User: What is the target, and what does the binder start from?

Expert: The target is a pentapeptide repeat protein from Nocardia tenerifensis, possibly just one domain of it. The binder is an antibody Fv.

Target sequence: MDGTDLTSANLAGANLCHASLIGALLTGSNLAAADFTGADLSDADLTDAVIAGAHWGEIKYSVNTKWPSGFRPPVSR

Starting binder: VH: EVQLVESGGGLVQPGGSLRLSCAASGFTFSKYGMSWVRQAPGKGLEWVASIDPYDGSTDYADSVKGRFTISADTSKNTAYLQMNSLRAEDTAVYYCARVEKGLQVFGLWGQGTLVTVSS VL: DIQMTQSPSSLSASVGDRVTITCRASQDIEAYLAWYQQKPGKAPKLLIYSADELLSGVPSRFSGSGSGTDFTLTISSLQPEDFATYYCQQTEETPWTFGQGTKVEIK

This is the structural model for those sequences.
Amino acid sequence: MDGTDLTSANLAGANLCHASLIGALLTGSNLAAADFTGADLSDADLTDAVIAGAHWGEIKYSVNTKWPSGFRPPVSR
Amino acid sequence: EVQLVESGGGLVQPGGSLRLSCAASGFTFSKYGMSWVRQAPGKGLEWVASIDPYDGSTDYADSVKGRFTISADTSKNTAYLQMNSLRAEDTAVYYCARVEKGLQVFGLWGQGTLVTVSS
Amino acid sequence: DIQMTQSPSSLSASVGDRVTITCRASQDIEAYLAWYQQKPGKAPKLLIYSADELLSGVPSRFSGSGSGTDFTLTISSLQPEDFATYYCQQTEETPWTFGQGTKVEIK
Repeated sequence: MDGTDLTSANLAGANLCHASLIGALLTGSNLAAADFTGADLSDADLTDAVIAGAHWGEIKYSVNTKWPSGFRPPVSR
Repeated sequence: EVQLVESGGGLVQPGGSLRLSCAASGFTFSKYGMSWVRQAPGKGLEWVASIDPYDGSTDYADSVKGRFTISADTSKNTAYLQMNSLRAEDTAVYYCARVEKGLQVFGLWGQGTLVTVSS
Repeated sequence: DIQMTQSPSSLSASVGDRVTITCRASQDIEAYLAWYQQKPGKAPKLLIYSADELLSGVPSRFSGSGSGTDFTLTISSLQPEDFATYYCQQTEETPWTFGQGTKVEIK
């Protein structure tokens, strides 16, 4: 799903585990309760997305990944 | 080209005021945070203030609270730092920096503008 | 507030040397740490985020490590263009705080 335009899409509860979302446009989308476990969000744009209850285990992202205001992506080791 | 350009620095007397501007180009302003970080001559870096242009939220270092006000005009892609009641210890090069939201790192910096507070 | 303490304050090294700079946080910051390089007369630039993630375009001789309170920036083979002052920054919470800096000089 790299580079896919999902702007304002309703993805509530979606299973996105291990998805390749590199450069995906998720601006303003509904991601509530979506599962991103193991997903690659490098360069993705989640600006203004609704993320309450979403799962972020073992995600990959880059400095260019854009996050909603107030969200702090996990750092893992 | 992606850049930040500061302006408005200069010499001011203690108790005086200055307004700094940071003009942004080459990126969508509302998708990032903006910060001012200063560096006194020969010293390290000190964060001063941040704003999220999307929701208008701000934060300040204790050393400047009540004296400095950060603001942003998204229609002009410009951040501002209004500095009031200036003191000698405010003398520094003032950098504006683009904040990579979430990570809260300063991914892009301007060239800096010098503020000197002296009689 | 989280204080960041860098060590050493300065060092001198030869081209080709392995250089190690440490940064200690006054409390657990997980891996919310960045490293910056600043050359004289220039603005800082970001090298590393999340303690060990190298920014695209930064030479691979730079690396970061650590979590919790103790962090390290390593330059595996020092080059003449690497003389600069290096700063760590915690990204855990406001106020955003920097280490005092480490000046790296070429012998």

All structures and binding effects here are inferred by computation, not observed.

User: Where is the site?

Expert: It lies in loops, at Asp45 and along the stretch from Ile59 to Arg77. Target residues have no prefix, while H: and L: mark the binder's heavy and light chains, each numbered sequentially. Each round is compared with the reference, the best design so far.

User: What happens with H:Gly102Arg + L:Tyr49Val + L:Ser50Thr?

Expert: The combination ranks far worse, and no reliable binding arrangement emerges. H:Gly102 in CDR-H3 lies close to Trp67, Phe71, Arg72 and Pro73, where arginine might bring crowding and repulsion. Framework residue L:Tyr49 rests on Ser62 and Val63 and hydrogen-bonds to the Val63 backbone, while L:Ser50 only grazes Tyr61 and Val75. No single replacement can be blamed.

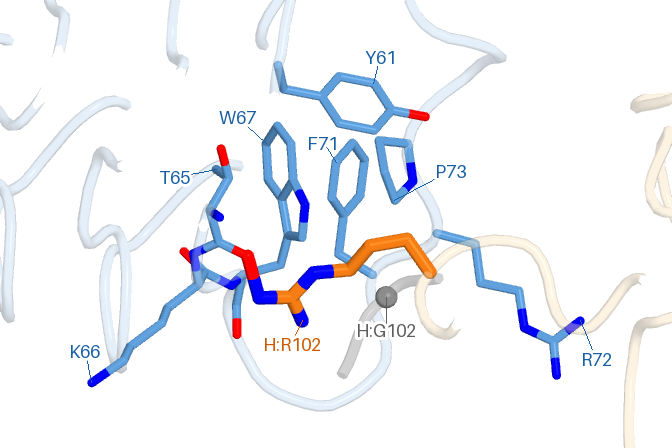
H:Gly102Arg near Trp67, Phe71, Arg72 and Pro73, with the old side chain gray, the new one orange and target residues blue. Each close-up shows one of several predicted models, with close polar atoms joined by dashes; the text goes by what most predictions agree on, which may be fewer bonds.

User: And H:Asp52Asn, in CDR-H2?

Expert: It is computed to be strongly unfavorable. The aspartate hydrogen-bonds to Ser69, whereas the variant cannot be placed with confidence. Asparagine is similar in size and can also hydrogen-bond, so the charge may matter, though the contacts don't establish why.

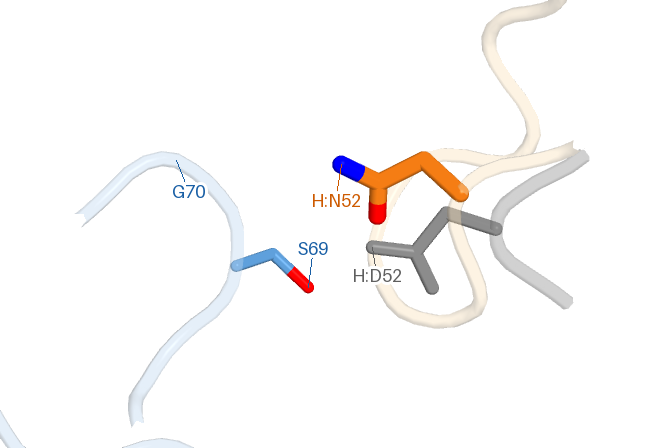
H:Asp52Asn beside Ser69 and Gly70, overlaid on the earlier design's pose.

User: How does L:Ala31Gly fare in CDR-L1?

Expert: It ranks about the same, so the starting design remains the reference. The alanine methyl sits against Val75, which glycine hardly reaches. That small hydrophobic contact seems dispensable.

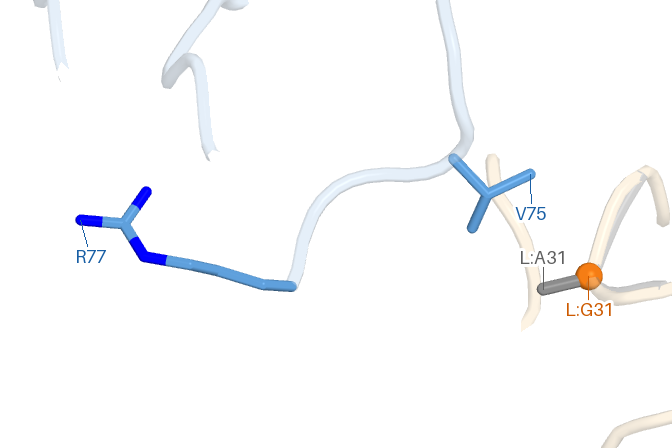
L:Ala31Gly near Val75 and Arg77.

User: What about H:Leu103Arg, in CDR-H3?

Expert: It is predicted to destabilize the complex greatly. Leucine nestles against Tyr61 and Val63, but with arginine the binder finds no convincing position. Putting a long, charged side chain against this largely nonpolar patch is probably costly.

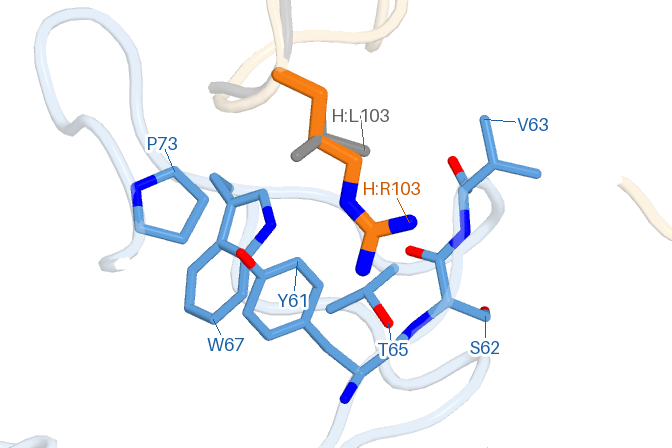
H:Leu103Arg with Tyr61, Val63 and Pro73, overlaid on the earlier design's pose.

User: In the same loop, what does H:Lys101Ser do?

Expert: It ranks better and becomes the reference. Lysine hydrogen-bonds to Ser69, whereas serine tucks against Lys66 and hydrogen-bonds to the Trp67 backbone. A short hydroxyl side chain plausibly suits this spot, and it removes a positive charge near Lys66. Elsewhere, H:Tyr54 gains contact with Ser69, and L:Glu53 forms a salt bridge with Arg77.

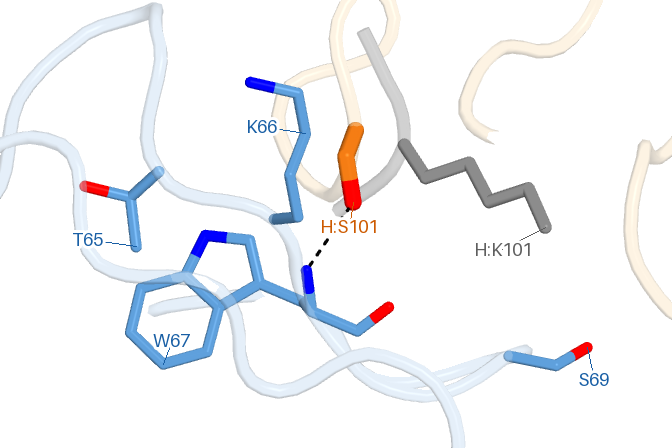
H:Lys101Ser among Thr65, Lys66, Trp67 and Ser69.

User: How does L:Ala31Leu compare?

Expert: It is computed to be highly unfavorable. Alanine's contact with Val75 gives way to an uncertain binding geometry. Since glycine is tolerated here and leucine is not, the likely limit is space.

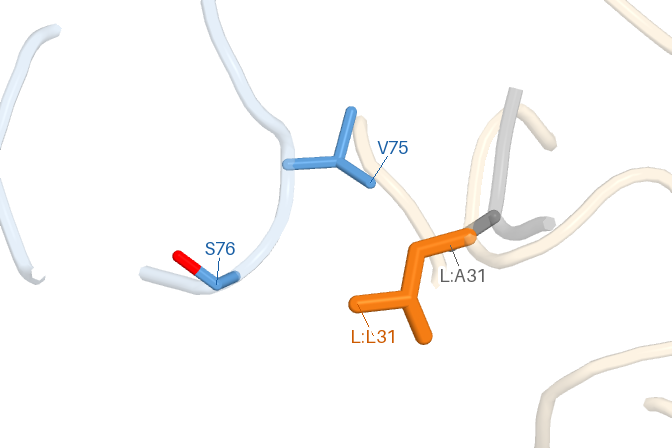
L:Ala31Leu beside Val75 and Ser76.

User: And its neighbor, L:Glu30Arg?

Expert: The predicted effect is essentially neutral, and the reference stays. Glutamate only brushes Val75 and Ser76, and arginine makes no lasting contact with the target. The salt bridge between L:Glu53 and Arg77 also disappears. Tolerance of a charge reversal suggests that L:Glu30 is peripheral.

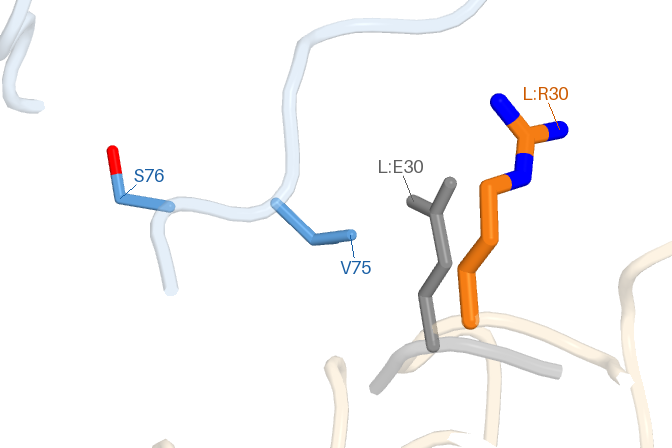
L:Glu30Arg near Val75 and Ser76.

User: What comes of H:Leu103Pro?

Expert: This replacement ranks much worse. In the reference, leucine lies against Tyr61, Val63 and Pro73, while the proline variant has no dependable fit. Proline has less reach and constrains the backbone. Taken with the arginine result, this suggests that both nonpolar character and shape matter here.

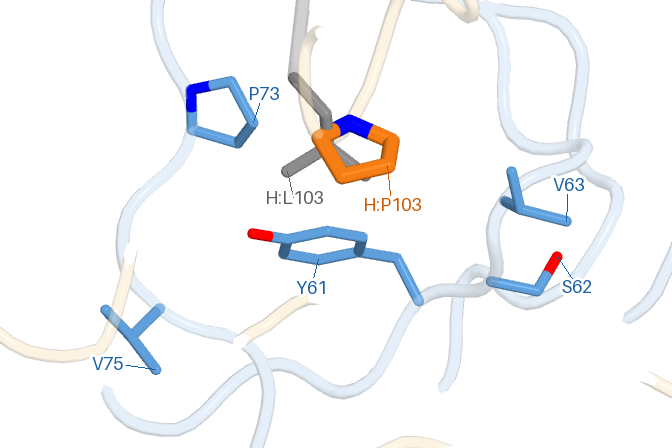
H:Leu103Pro with Tyr61, Val63 and Pro73.

User: What does L:Tyr49Ile do?

Expert: A large destabilization is predicted, with the binder's placement left unresolved. Tyrosine both leans on Val63 and hydrogen-bonds to its backbone. Isoleucine has neither the flat ring nor the hydroxyl, so hydrophobicity alone appears insufficient. Unlike the earlier valine, this replacement comes alone, showing that the position itself is sensitive.

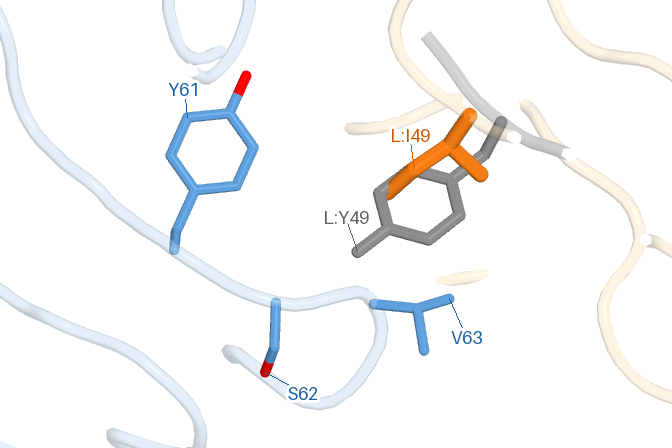
L:Tyr49Ile beside Tyr61, Ser62 and Val63.

User: And L:Ser50Arg, in CDR-L2?

Expert: It is predicted to stabilize the complex and is carried forward with H:Lys101Ser. Serine merely skims Tyr61, Val75 and Arg77. Arginine lies against them and hydrogen-bonds to Tyr61 and the backbones of Pro74 and Val75. Its reach and hydrogen-bond donors apparently outweigh the like charge of nearby Arg77. Meanwhile, L:Glu30 settles against Val75, and H:Leu103 loses its contact with Val63.

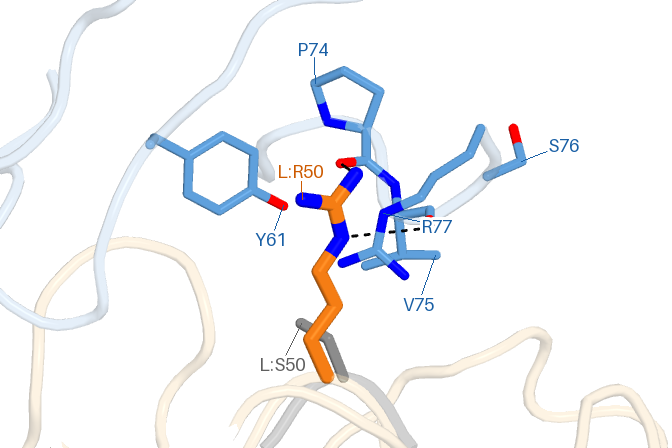
L:Ser50Arg among Tyr61, Pro74, Val75 and Arg77.

User: How does H:Tyr54Ser + H:Gln104Arg + L:Glu53Gln turn out?

Expert: Together they rank far worse, yielding no trustworthy model of the complex. In the reference, H:Tyr54 in CDR-H2 rests on Ser69, H:Gln104 in CDR-H3 just reaches Arg72, and L:Glu53 in CDR-L2 pairs with Arg77. Removing that salt bridge or adding positive charge near Arg72 could each hurt, but the effects cannot be separated.

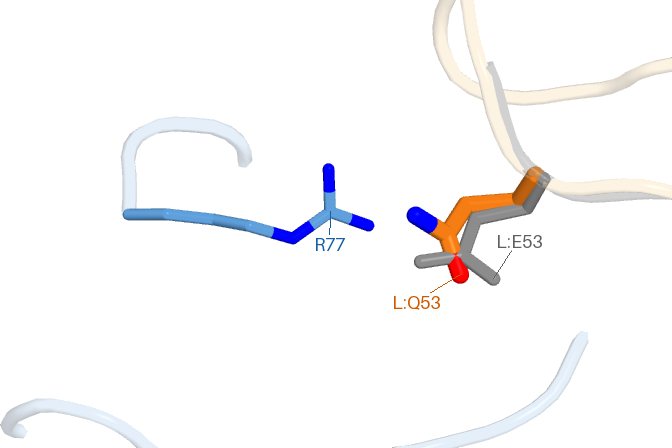
L:Glu53Gln beside Arg77, overlaid on the earlier design's pose.

User: What about L:Tyr32Ile, in CDR-L1?

Expert: The computed effect is very unfavorable, and no clear binding mode remains. Tyrosine lies against Arg72 and Val75 and hydrogen-bonds to the Pro73 backbone. As with L:Tyr49, a branched aliphatic side chain seems a poor substitute for a broad ring with a polar tip.

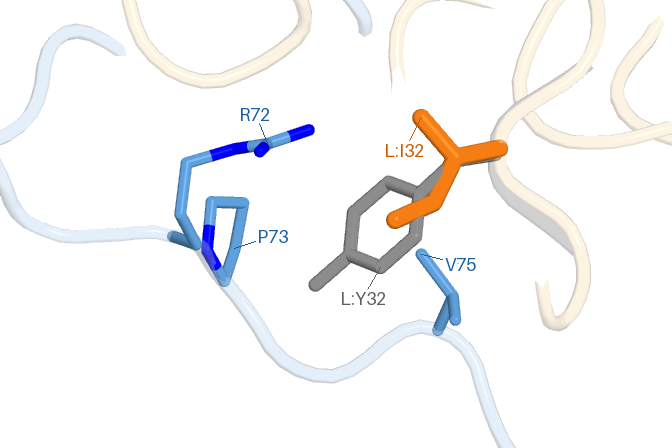
L:Tyr32Ile with Arg72, Pro73 and Val75, overlaid on the earlier design's pose.

User: And L:Leu55Asp, in CDR-L2?

Expert: It ranks far below the reference. Leucine makes a hydrophobic contact with Val63, and the aspartate variant cannot be positioned reliably. A carboxylate there would probably have to shed water without gaining a polar partner from the valine side chain.

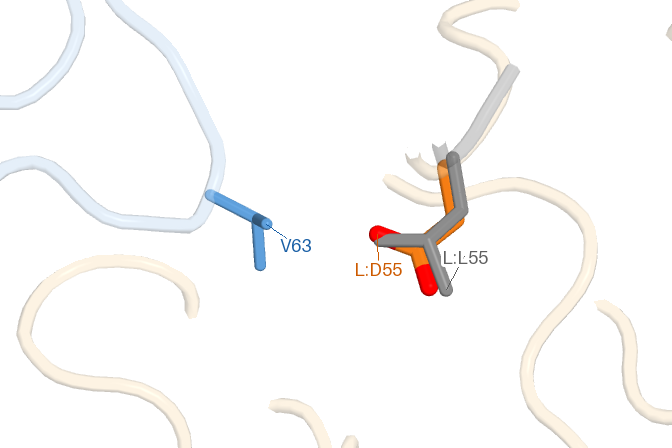
L:Leu55Asp beside Val63, overlaid on the earlier design's pose.

User: What happens with H:Ser101Phe?

Expert: It is predicted to be severely destabilizing, with no well-defined complex. Phenylalanine cannot reproduce a hydroxyl's hydrogen bond to the Trp67 backbone, and its ring may crowd Lys66. Serine outranks both lysine and phenylalanine, which points to a preference for a small polar residue.

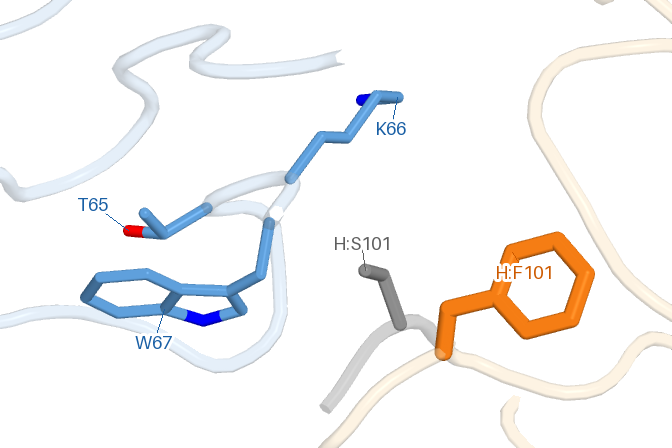
H:Ser101Phe near Thr65, Lys66 and Trp67, overlaid on the earlier design's pose.

User: How does H:Val105Gln fare in CDR-H3?

Expert: It ranks much worse. Valine and glutamine both make only marginal contact with Val63, so the target contacts don't explain the drop. Valine might support the loop's own shape, but that is conjecture.

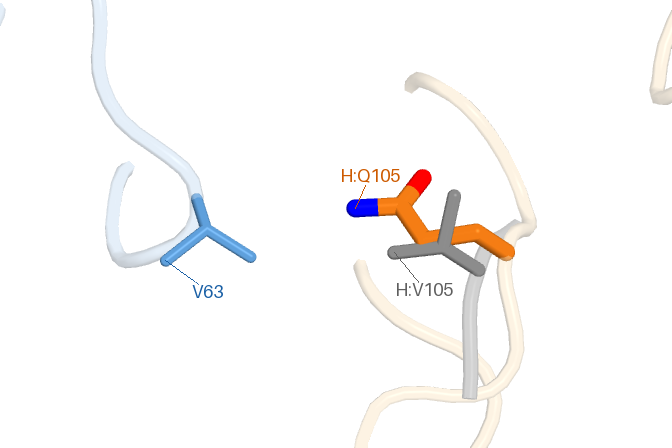
H:Val105Gln near Val63.

User: What about H:Leu103Phe + L:Tyr49Phe + L:Glu92Tyr?

Expert: This set is computed to be strongly unfavorable, and its binding geometry is uncertain. H:Leu103 fits against Tyr61 and Pro73, where a ring may be too bulky. L:Tyr49Phe removes the hydroxyl that presumably bonds to the Val63 backbone. L:Glu92 in CDR-L3 hydrogen-bonds to Arg72 through its own backbone, which tyrosine could do too, but a negative charge near that arginine is lost. Any of these could contribute.

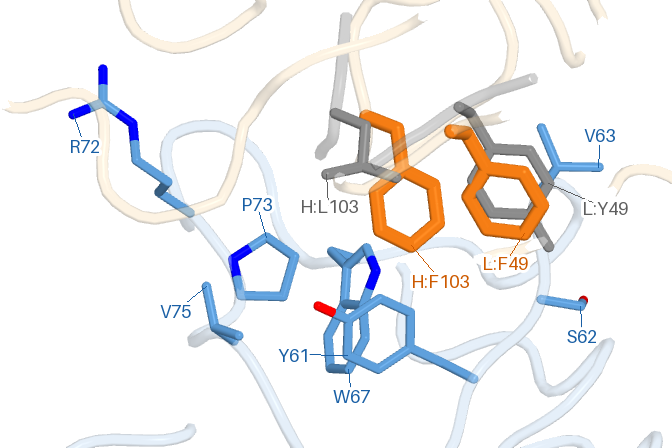
H:Leu103Phe and L:Tyr49Phe with Tyr61, Ser62, Val63 and Pro73.

User: And H:Tyr54Ser + H:Gly107Val + L:Ala31Gly?

Expert: The combination ranks better and becomes the reference. H:Ser54 hydrogen-bonds to Ser69, where tyrosine simply rested against it. H:Val107 in CDR-H3 adds a nonpolar contact with Val63, where glycine had no persistent target contact. L:Gly31 largely lets go of Val75, and L:Glu30 loses its contact there too.

L:Ala31Gly alone was neutral in an earlier background, so the heavy-chain replacements are plausible sources of the gain, though neither is isolated. H:Tyr54Ser also appeared in a much worse combination, a reminder that a group's outcome need not apply to each member.

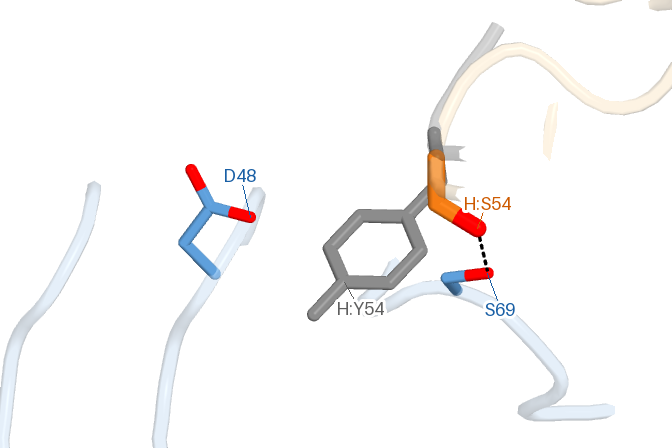
H:Tyr54Ser near Asp48 and Ser69.

User: Which design is best overall?

Expert: The one carrying H:Tyr54Ser + H:Lys101Ser + H:Gly107Val + L:Ala31Gly + L:Ser50Arg. It ranks far better than the start, and its predicted interface is moderately confident.

Final binder: VH: EVQLVESGGGLVQPGGSLRLSCAASGFTFSKYGMSWVRQAPGKGLEWVASIDPSDGSTDYADSVKGRFTISADTSKNTAYLQMNSLRAEDTAVYYCARVESGLQVFVLWGQGTLVTVSS VL: DIQMTQSPSSLSASVGDRVTITCRASQDIEGYLAWYQQKPGKAPKLLIYRADELLSGVPSRFSGSGSGTDFTLTISSLQPEDFATYYCQQTEETPWTFGQGTKVEIK

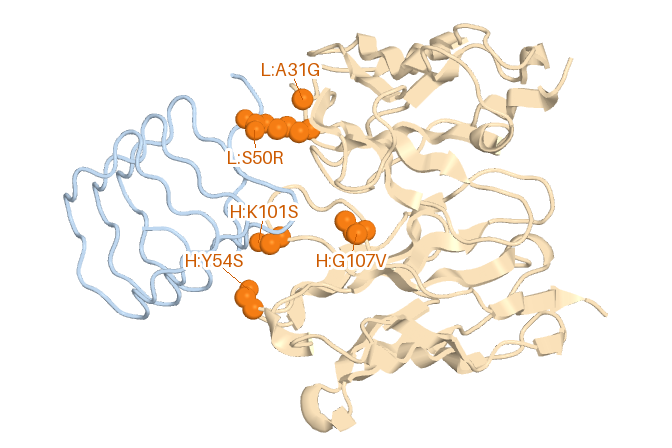
The final complex, with the target pale blue, the binder pale orange and side chains that differ from the start as orange spheres.

User: What does this target want from a binder?

Expert: The predictions favor hydrophobic contact combined with hydrogen bonds to the target's loop backbone. That means keeping L:Tyr49 at Val63 and L:Tyr32 at Arg72, Pro73 and Val75. They favor nonpolar side chains at H:Leu103, against Tyr61 and Pro73, and at L:Leu55, against Val63, which H:Val107 also touches.

Polar positions differ in the reach they need: a short H:Ser101 for the Trp67 backbone, and a long L:Arg50 for Tyr61, Pro74 and Val75. In the final model, H:Ser54 bonds to Ser69, H:Lys31 pairs with Asp45, and L:Asp52 and L:Glu53 pair with Arg77, although none is tested alone. Arg72 is held by the backbones of H:Gly102, L:Thr91 and L:Glu92.

The predictions disfavor bulk at L:31 and H:101, charge at H:103 and L:55, proline at H:103, and isoleucine in place of either light-chain tyrosine at 32 or 49. They also favor keeping H:Asp52 and H:Val105, even though neither makes a substantial target contact in the final model.